# A minibinder on the strand and helix of ribosomal protein S11

The starting design, an 84-residue minibinder, sat against 30S ribosomal protein S11 using one strand and one helix. All structures and effects described here came from computation rather than measurement.

Target sequence: MVSKFLKKSNEKGIIHIQSTRNNTVLTLTDLQGNTKCWSSSGNLGFKNSRKSTSYAAQAVAELIASKALNLGIESVILKIKGLGYGKLTAIRALSKSNLNITQIIERTPIAHNGCRAPKKRRV

Starting binder: GEFTFTEKVEYGGYVIYEVELKYDSDDNTTYIRIVGRGNYLRKEALKIMIELLREELRRQRNEHIREMLELIIEILEVKLKREQ

Here is the predicted structure of the unmutated complex.
């Protein structure tokens, strides 16, 4: 059995980083959004703690980076959601991997109501 | 408000490295783009880009922008180490 089918085809991927206070989830997808793999700090058995969240995020990032490279993905775009402490740690761990980070897009939904009710519609 | 940092390092008319950081505080969105091109001068271009980013970091007061500049510098320092 040859493993040539695991060879990359110069693919690019997207790593989605969702970080909450107690959990960090990284999901690897292709450019069309099809999930290739994922992992989370909870899946790896880490408990909720501010101090352990950073170590857990690093471990998850290292695992996802390894899986991406095994799938032949060399370059990634990072899409980040959430306000958790693990997001920077995950990005740093990914940057230390052999993956090439080309873009980072962070979008955290604005939680306020847009300053005021829209009864007076400013133009 | 909107903040934009855009810098390019060129040699002989070719852009070797390009970094873009955009931040819009009204909708809390951040966009970072890092482009390096294959060239034997990439190591030197990284050194210059890191210094440009450090200069901007020294001028910045906004905590989020400072955090993002620091992150970009860290990413580029890893890339620089690999150019050896």
């Amino acid at each position: 059995m040859v493993s040539k089918f695991l060879k990359k085809s110069n693919e690019k991927g997207i790593i989605h980083i969702q970080s909450t206070r107690n959990n960090t989830v990284l999901t690897l997808t292709d450019l069309q959004g099809n999930t290739k793999c994922w992992s989370s700090s909870g899946n790896l058995g880490f408990k909720n703690s501010r101090k352990s969240t950073s170590y857990a995020a690093q471990a998850v990032a290292e695992l996802i980076a390894s899986k991406a490279l095994n799938l032949g993905i060399e370059s990634v775009i990072l899409k980040i959601k959430g306000l958790g402490y693990g997001k920077l740690t995950a990005i740093r761990a990914l940057s230390k991997s052999n993956l090439n980070i080309t873009q980072i897009i962070e979008r955290t939904p604005i939680a306020h109501n847009g300053c005021r009710a829209p009864k007076k519609r400013r133009v | 408000g909107e903040f934009t940092f855009t810098e390019k390092v060129e040699y002989g008319g070719y852009v070797i490295y390009e970094v873009e950081l955009k931040y819009d505080s009204d909708d809390n969105t951040t966009y970072i783009r890092i482009v390096g091109r294959g060239n034997y001068l990439r190591k030197e271009a990284l050194k210059i880009m890191i210094e440009l980013l450090r200069e901007e970091l020294r001028r910045q007061r906004n905590e989020h922008i400072r955090e993002m500049l620091e992150l970009i510098i860290e990413i580029l320092e890893v890339k620089l180490k690999r150019e050896q």

The binder's third strand paired with a target strand, with backbone hydrogen bonds from Thr30, Ile32 and Ile34 to target Glu106, Ile104 and Thr102. Binder Tyr31 rested on target Gln103 and Ile105. Along the binder's second helix, Glu67, Leu71 and Val78 met target Leu88, Ile91 and Lys96, and Glu74 formed a salt bridge with target Arg92. Binder Lys79 hydrogen-bonded to target Asn100, and Arg82 to the backbone of target Lys96 and Ser97.

## The helix and its neighboring strand

Following Arg33Thr, Gly36Pro and Val78Asp, predicted binding was enhanced. Where valine had simply rested on target Lys96, Asp78 formed a salt bridge with it and a hydrogen bond to Ser95. Position 33 still only grazed the target, and 36 made no lasting contact. Charge pairing was a plausible cause, though not isolated. This variant became the current lead, with all three replacements carried forward.

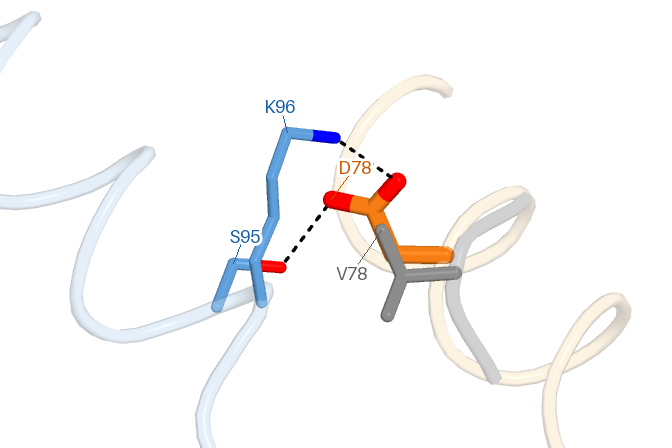
Val78Asp beside target Ser95 and Lys96, with the old side chain gray, the new one orange and target residues blue. In every panel, a dashed line is a polar contact in that particular model; some don't hold up in repeat predictions, and the text doesn't count them.

Once Asn28Tyr, Thr29Tyr and Arg82Leu were made, the modelled interaction was severely undermined. Tyr29 gained packing against target Ile105 and Arg107, but Tyr28 lost asparagine's side-chain hydrogen bond to the Thr108 backbone. Leucine could not supply the bonds that the lead's Arg82 donated to the backbone of target Ser95 and Ser97.

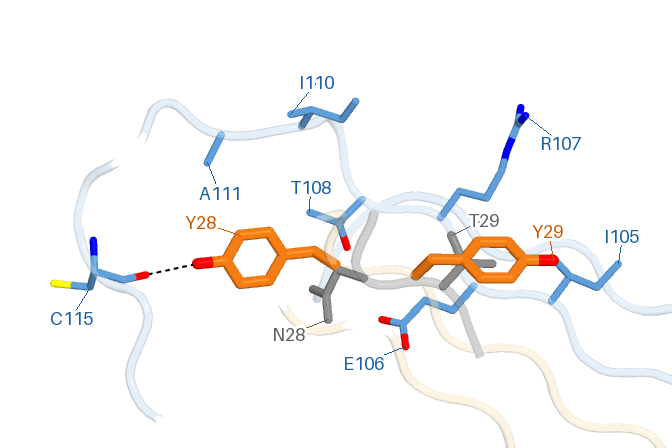
Asn28Tyr and Thr29Tyr near target Ile105, Arg107, Thr108 and Ile110.

For the Tyr31Met, Glu67Tyr and Arg82Ser variant, predicted binding deteriorated sharply. Met31 still lay against target Ile105, and position 67 gave up only a marginal contact. The clearest loss was at 82, where serine was presumably too short to reach the target backbone.

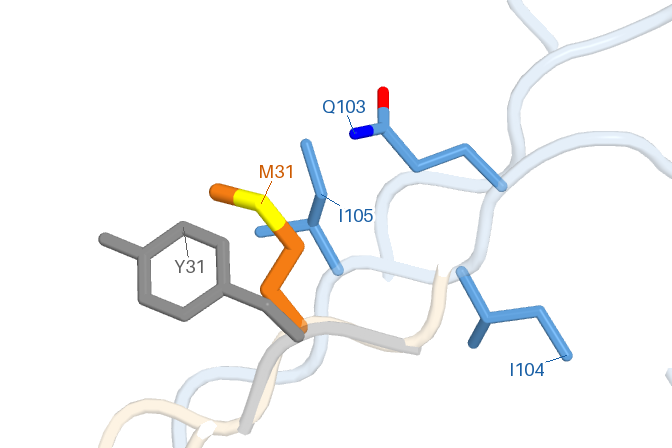
Tyr31Met beside target Gln103, Ile104 and Ile105.

According to the prediction, Ile32Leu, Glu74Leu and Lys79Arg made the binder far worse at holding the target. Leu32 retained its contacts with target Ile104, while Arg79 bonded to the Ile101 backbone in place of Asn100. Leu74 touched target Arg92 without pairing with its charge, and binder Asp78 lost its salt bridge too, suggesting an electrostatic cost.

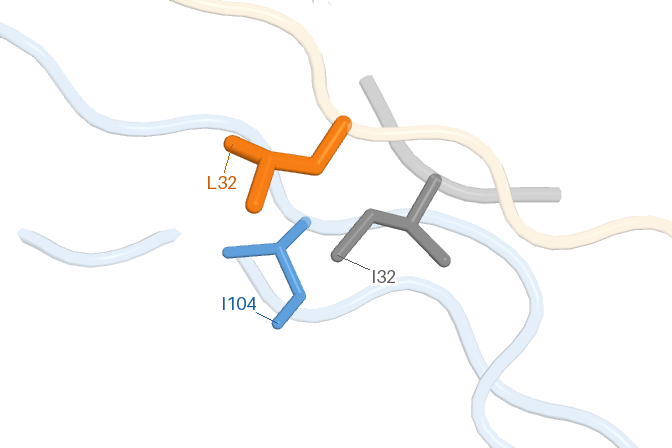
Ile32Leu against target Ile104.

Relative to the current lead, Asp78Gln with Lys79Ser was predicted to disfavor complex formation. Neutral Gln78 leaned on target Ser95 and Lys96 without aspartate's hydrogen bond or salt bridge, and Ser79 no longer reached Asn100. Packing apparently could not replace these polar links.

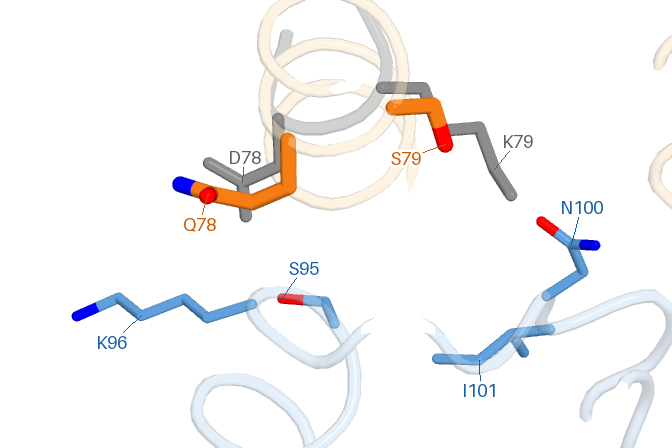
Asp78Gln and Lys79Ser with target Ser95, Lys96, Asn100 and Ile101.

Following Ile32Leu and Glu67Trp, computed binding was greatly reduced. In the lead, Ile32 lay against target Ile104 and Glu67 skimmed Leu88. The variant could not be placed reliably, so its contacts offered no explanation.

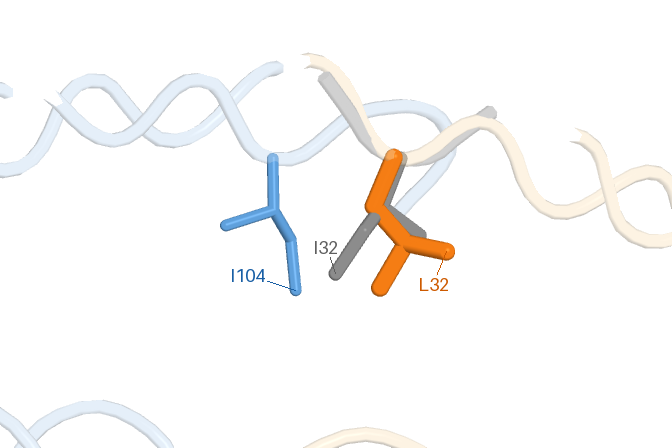
Ile32Leu with target Ile104.

Once Ile75Pro and Arg82Glu were introduced, the predicted interaction was badly weakened, leaving no dependable arrangement. Proline may have distorted the binder's helix, and glutamate cannot donate arginine's hydrogen bonds to backbone carbonyls.

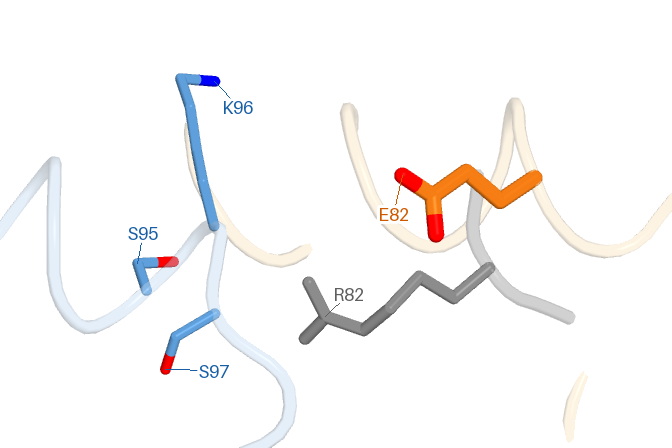
Arg82Glu near target Ser95, Lys96 and Ser97, with the variant laid onto the lead's pose.

## Along the paired strands

For the Asn28Thr and Thr30Arg variant, expected binding fell steeply, and the binder's placement was uncertain. Both original residues had paired with the target strand, at Thr108 and Glu106. Losing the additional side-chain bond from Asn28 may have contributed.

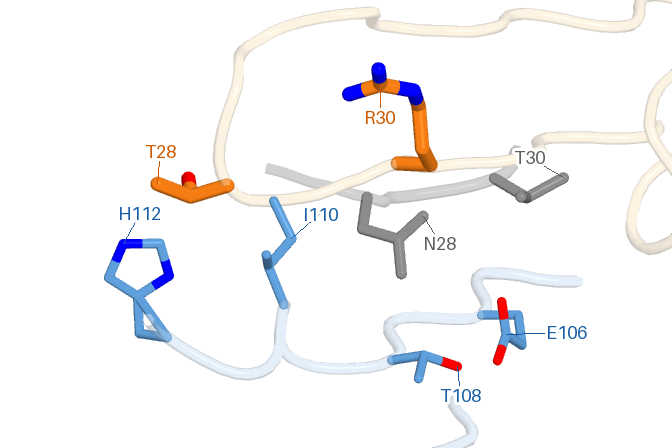
Asn28Thr and Thr30Arg near target Glu106, Thr108 and Ile110, superimposed on the lead's pose.

The prediction indicated that Thr29Lys and Tyr31Phe left the binder much less able to hold the target. Phe31 preserved the packing on target Ile105, but Lys29 brought a positive charge close to Arg107, which threonine had scarcely touched. Repulsion was a reasonable explanation, although the missing tyrosine hydroxyl could also have mattered.

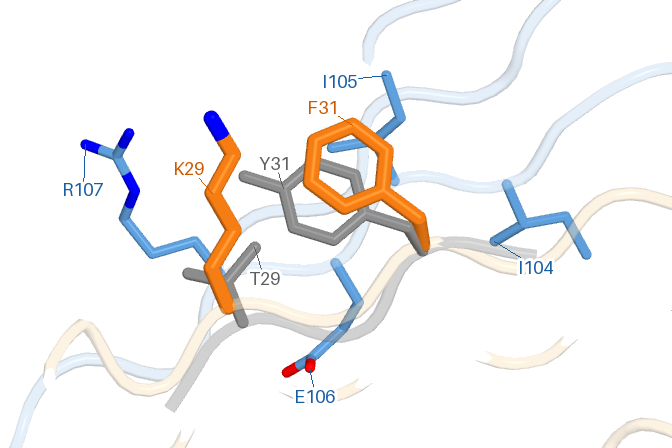
Thr29Lys and Tyr31Phe beside target Ile104 through Arg107.

## Around the end of the target helix

Compared with the current lead, Ile34Met, Asp78Gln and Lys79Leu seemed to disfavor the modelled complex. Met34 added packing against target Ile101 and Ile104. However, Gln78 again lacked the polar links to target Ser95 and Lys96, and Leu79 could not bond to Asn100, losses that probably outweighed any gain.

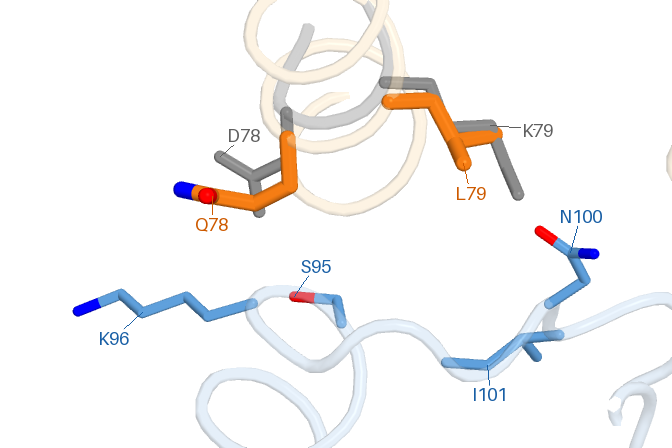
Asp78Gln and Lys79Leu with target Ser95, Lys96, Asn100 and Ile101.

Following Thr30Phe and Asp78Tyr, predicted binding was reduced. Phe30 maintained the backbone bond to target Glu106. Tyr78 offered Lys96 only packing, and binder Lys79 lost its bond to Asn100, again suggesting that this patch preferred polar pairing to bulk.

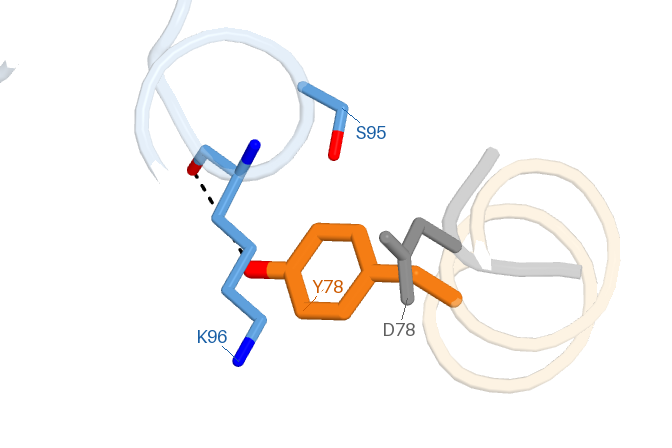
Asp78Tyr beside target Ser95 and Lys96.

Once Thr29His and Arg82Gln were made, the computed interaction was strongly undermined. His29 gained a hydrogen bond to target Arg107, and Gln82 bonded to the backbone of Ser95 and Lys96. Yet the binder shifted, and its Asp78 and Lys79 lost their polar contacts. Hydrogen bonding at 82 was apparently not enough to keep this variant seated as before.

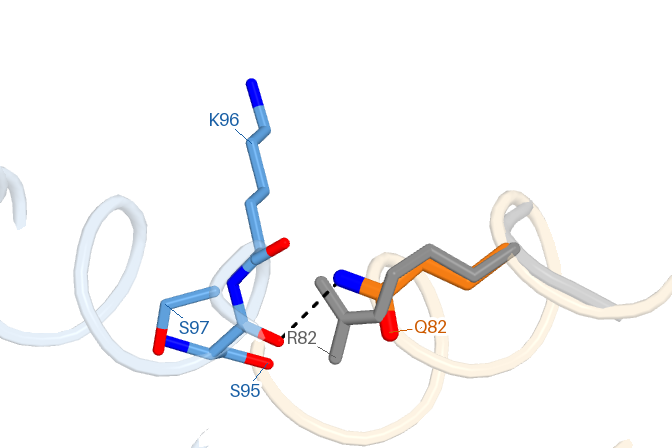
Arg82Gln near target Ser95, Lys96 and Ser97, with the old binder laid onto the new pose.

## The flanks and center of the interface

For the Ser25Gln, Thr29Ser and Arg82Gly variant, modelled binding deteriorated greatly. Positions 25 and 29 had only glancing contacts to lose. Gly82 abandoned the target backbone, and the links from binder Asp78 to Lys96 and Lys79 to Asn100 also disappeared, perhaps because glycine loosened the helix end.

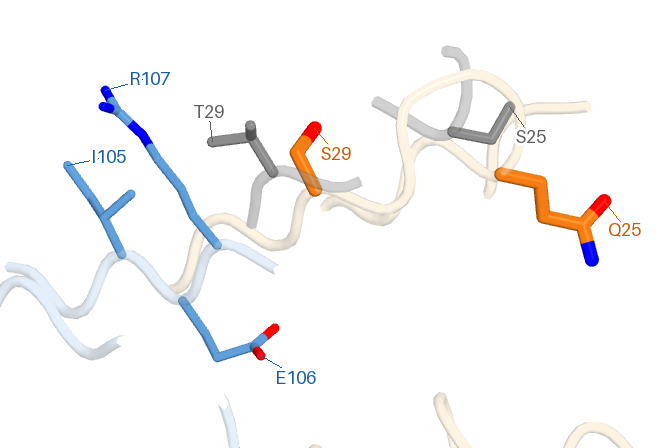
Ser25Gln and Thr29Ser with target Ile105, Glu106 and Arg107.

According to the prediction, Asp27Val and Ile75Gln gave the binder a far poorer hold. No trustworthy pose emerged to explain this. Ile75 had lightly touched target Ile91, Ser95 and Ile104, a largely nonpolar setting that might not suit an amide.

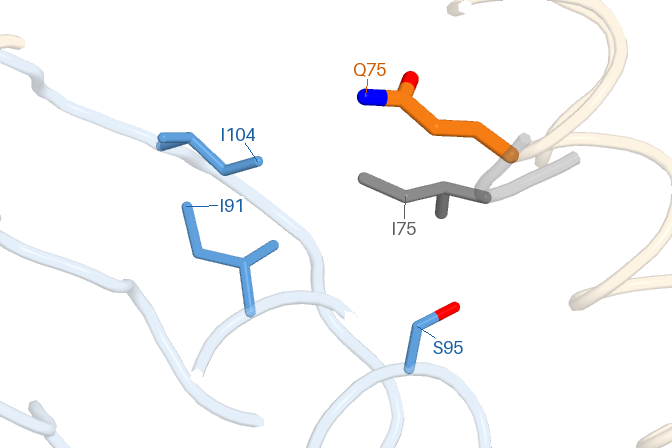
Ile75Gln near target Ile91, Ser95 and Ile104, superimposed on the lead's pose.

Relative to the current lead, Ile32Leu, Glu74Gly and Arg82Met were predicted to disfavor complex formation strongly. Leu32 kept its contacts, but Gly74 lost the salt bridge to target Arg92, and Met82 traded backbone hydrogen bonds for packing on Lys96. A new bridge from binder Asp78 to Arg92 evidently did not compensate.

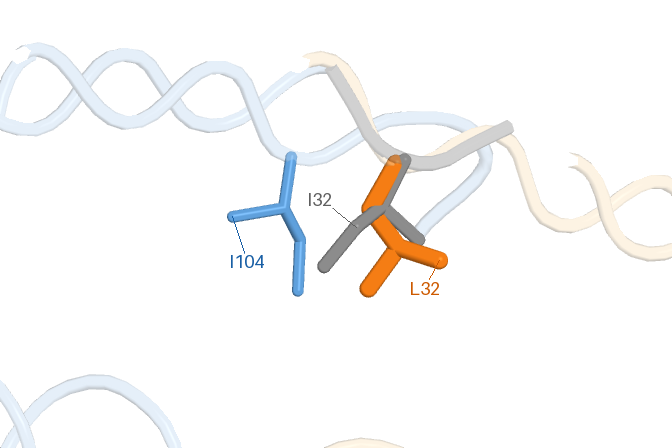
Ile32Leu next to target Ile104.

## The ends of the binder strand

Following Asn28Tyr and Thr30Met, expected binding was reduced. Backbone pairing survived at both positions, but Tyr28 lost asparagine's extra hydrogen bond to target Thr108 and its packing on Thr108 and Ile110. The small amide seemed to fit there better than a ring.

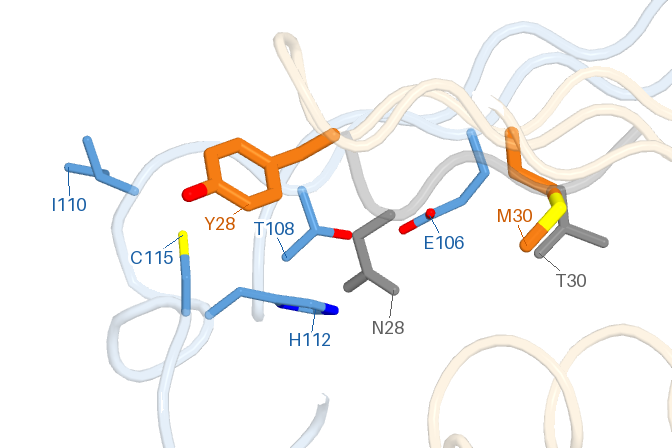
Asn28Tyr and Thr30Met with target Glu106, Thr108 and Ile110.

Once Thr30Tyr and Arg82Asn were introduced, the predicted interaction was severely weakened, and the binder's position was unresolved. Asparagine may have lacked arginine's reach to the target backbone, but an effect of Tyr30 could not be excluded.

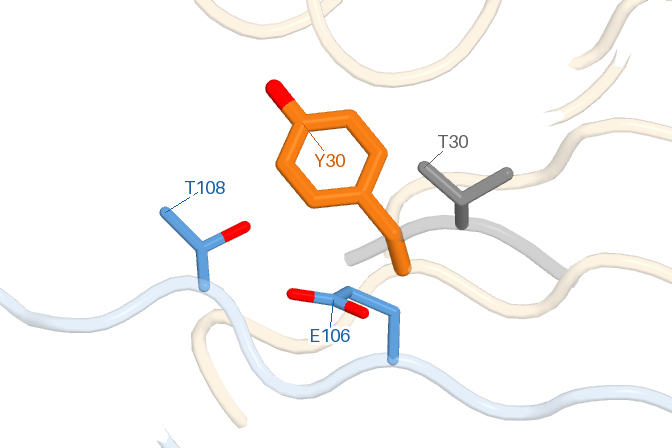
Thr30Tyr near target Glu106 and Thr108, superimposed on the lead's pose.

For the Ile16Val and Ile34Phe variant, predicted binding improved. Phe34 kept the backbone bond to target Thr102 and added packing on Ile101, whereas position 16 had no stable target contact before or after. The ring's nonpolar contact was the likelier cause, though untested alone. The gain came even as binder Lys81 approached the like charge of target Lys96 and Asn28 lost packing on Thr108. Both replacements were kept.

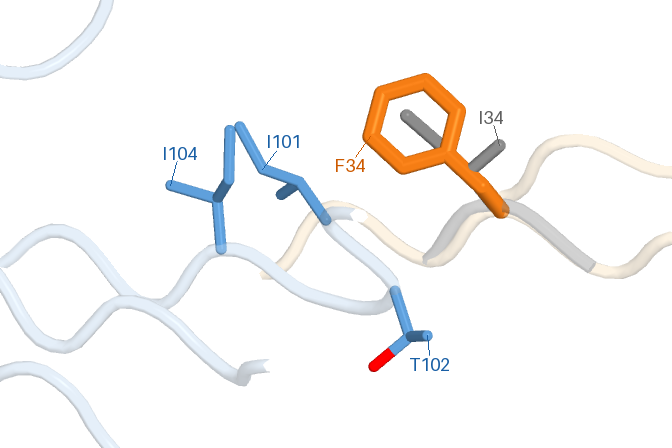
Ile34Phe with target Ile101, Thr102 and Ile104.

## The complete interface

This last variant was the best overall. Carrying Ile16Val, Arg33Thr, Ile34Phe, Gly36Pro and Val78Asp, it had a confidently modelled interface and was predicted to bind far better than the starting design.

Final binder: GEFTFTEKVEYGGYVVYEVELKYDSDDNTTYITFVPRGNYLRKEALKIMIELLREELRRQRNEHIREMLELIIEILEDKLKREQ

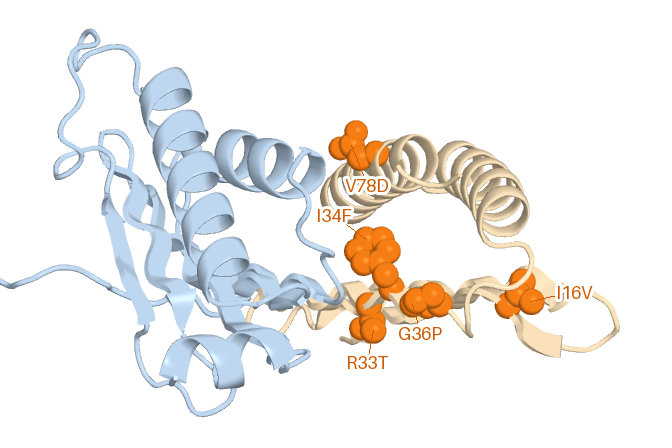
The final complex, with the target pale blue, the binder pale orange and side chains that differ from the start as orange spheres.

The predictions favored a binder strand paired through its backbone at positions 28, 30, 32 and 34, with asparagine at 28 and with Tyr31, Ile32 and Phe34 covering target Ile105, Ile104 and Ile101. On the binder helix, they favored nonpolar Leu71 and Ile75 near target Ile91, acidic Glu74 and Asp78 opposite Arg92 and Lys96, and the long hydrogen-bond donors Lys79 and Arg82 reaching Asn100 and the backbone at the end of the target helix.

They disfavored variants that removed those acids, replaced Arg82, put lysine at 29 beside target Arg107, or carried leucine at 32 or proline or glutamine at 75. Because replacements always came in groups, each preference remained an inference. Overall, the predictions favored added packing only where the helix's polar links were preserved.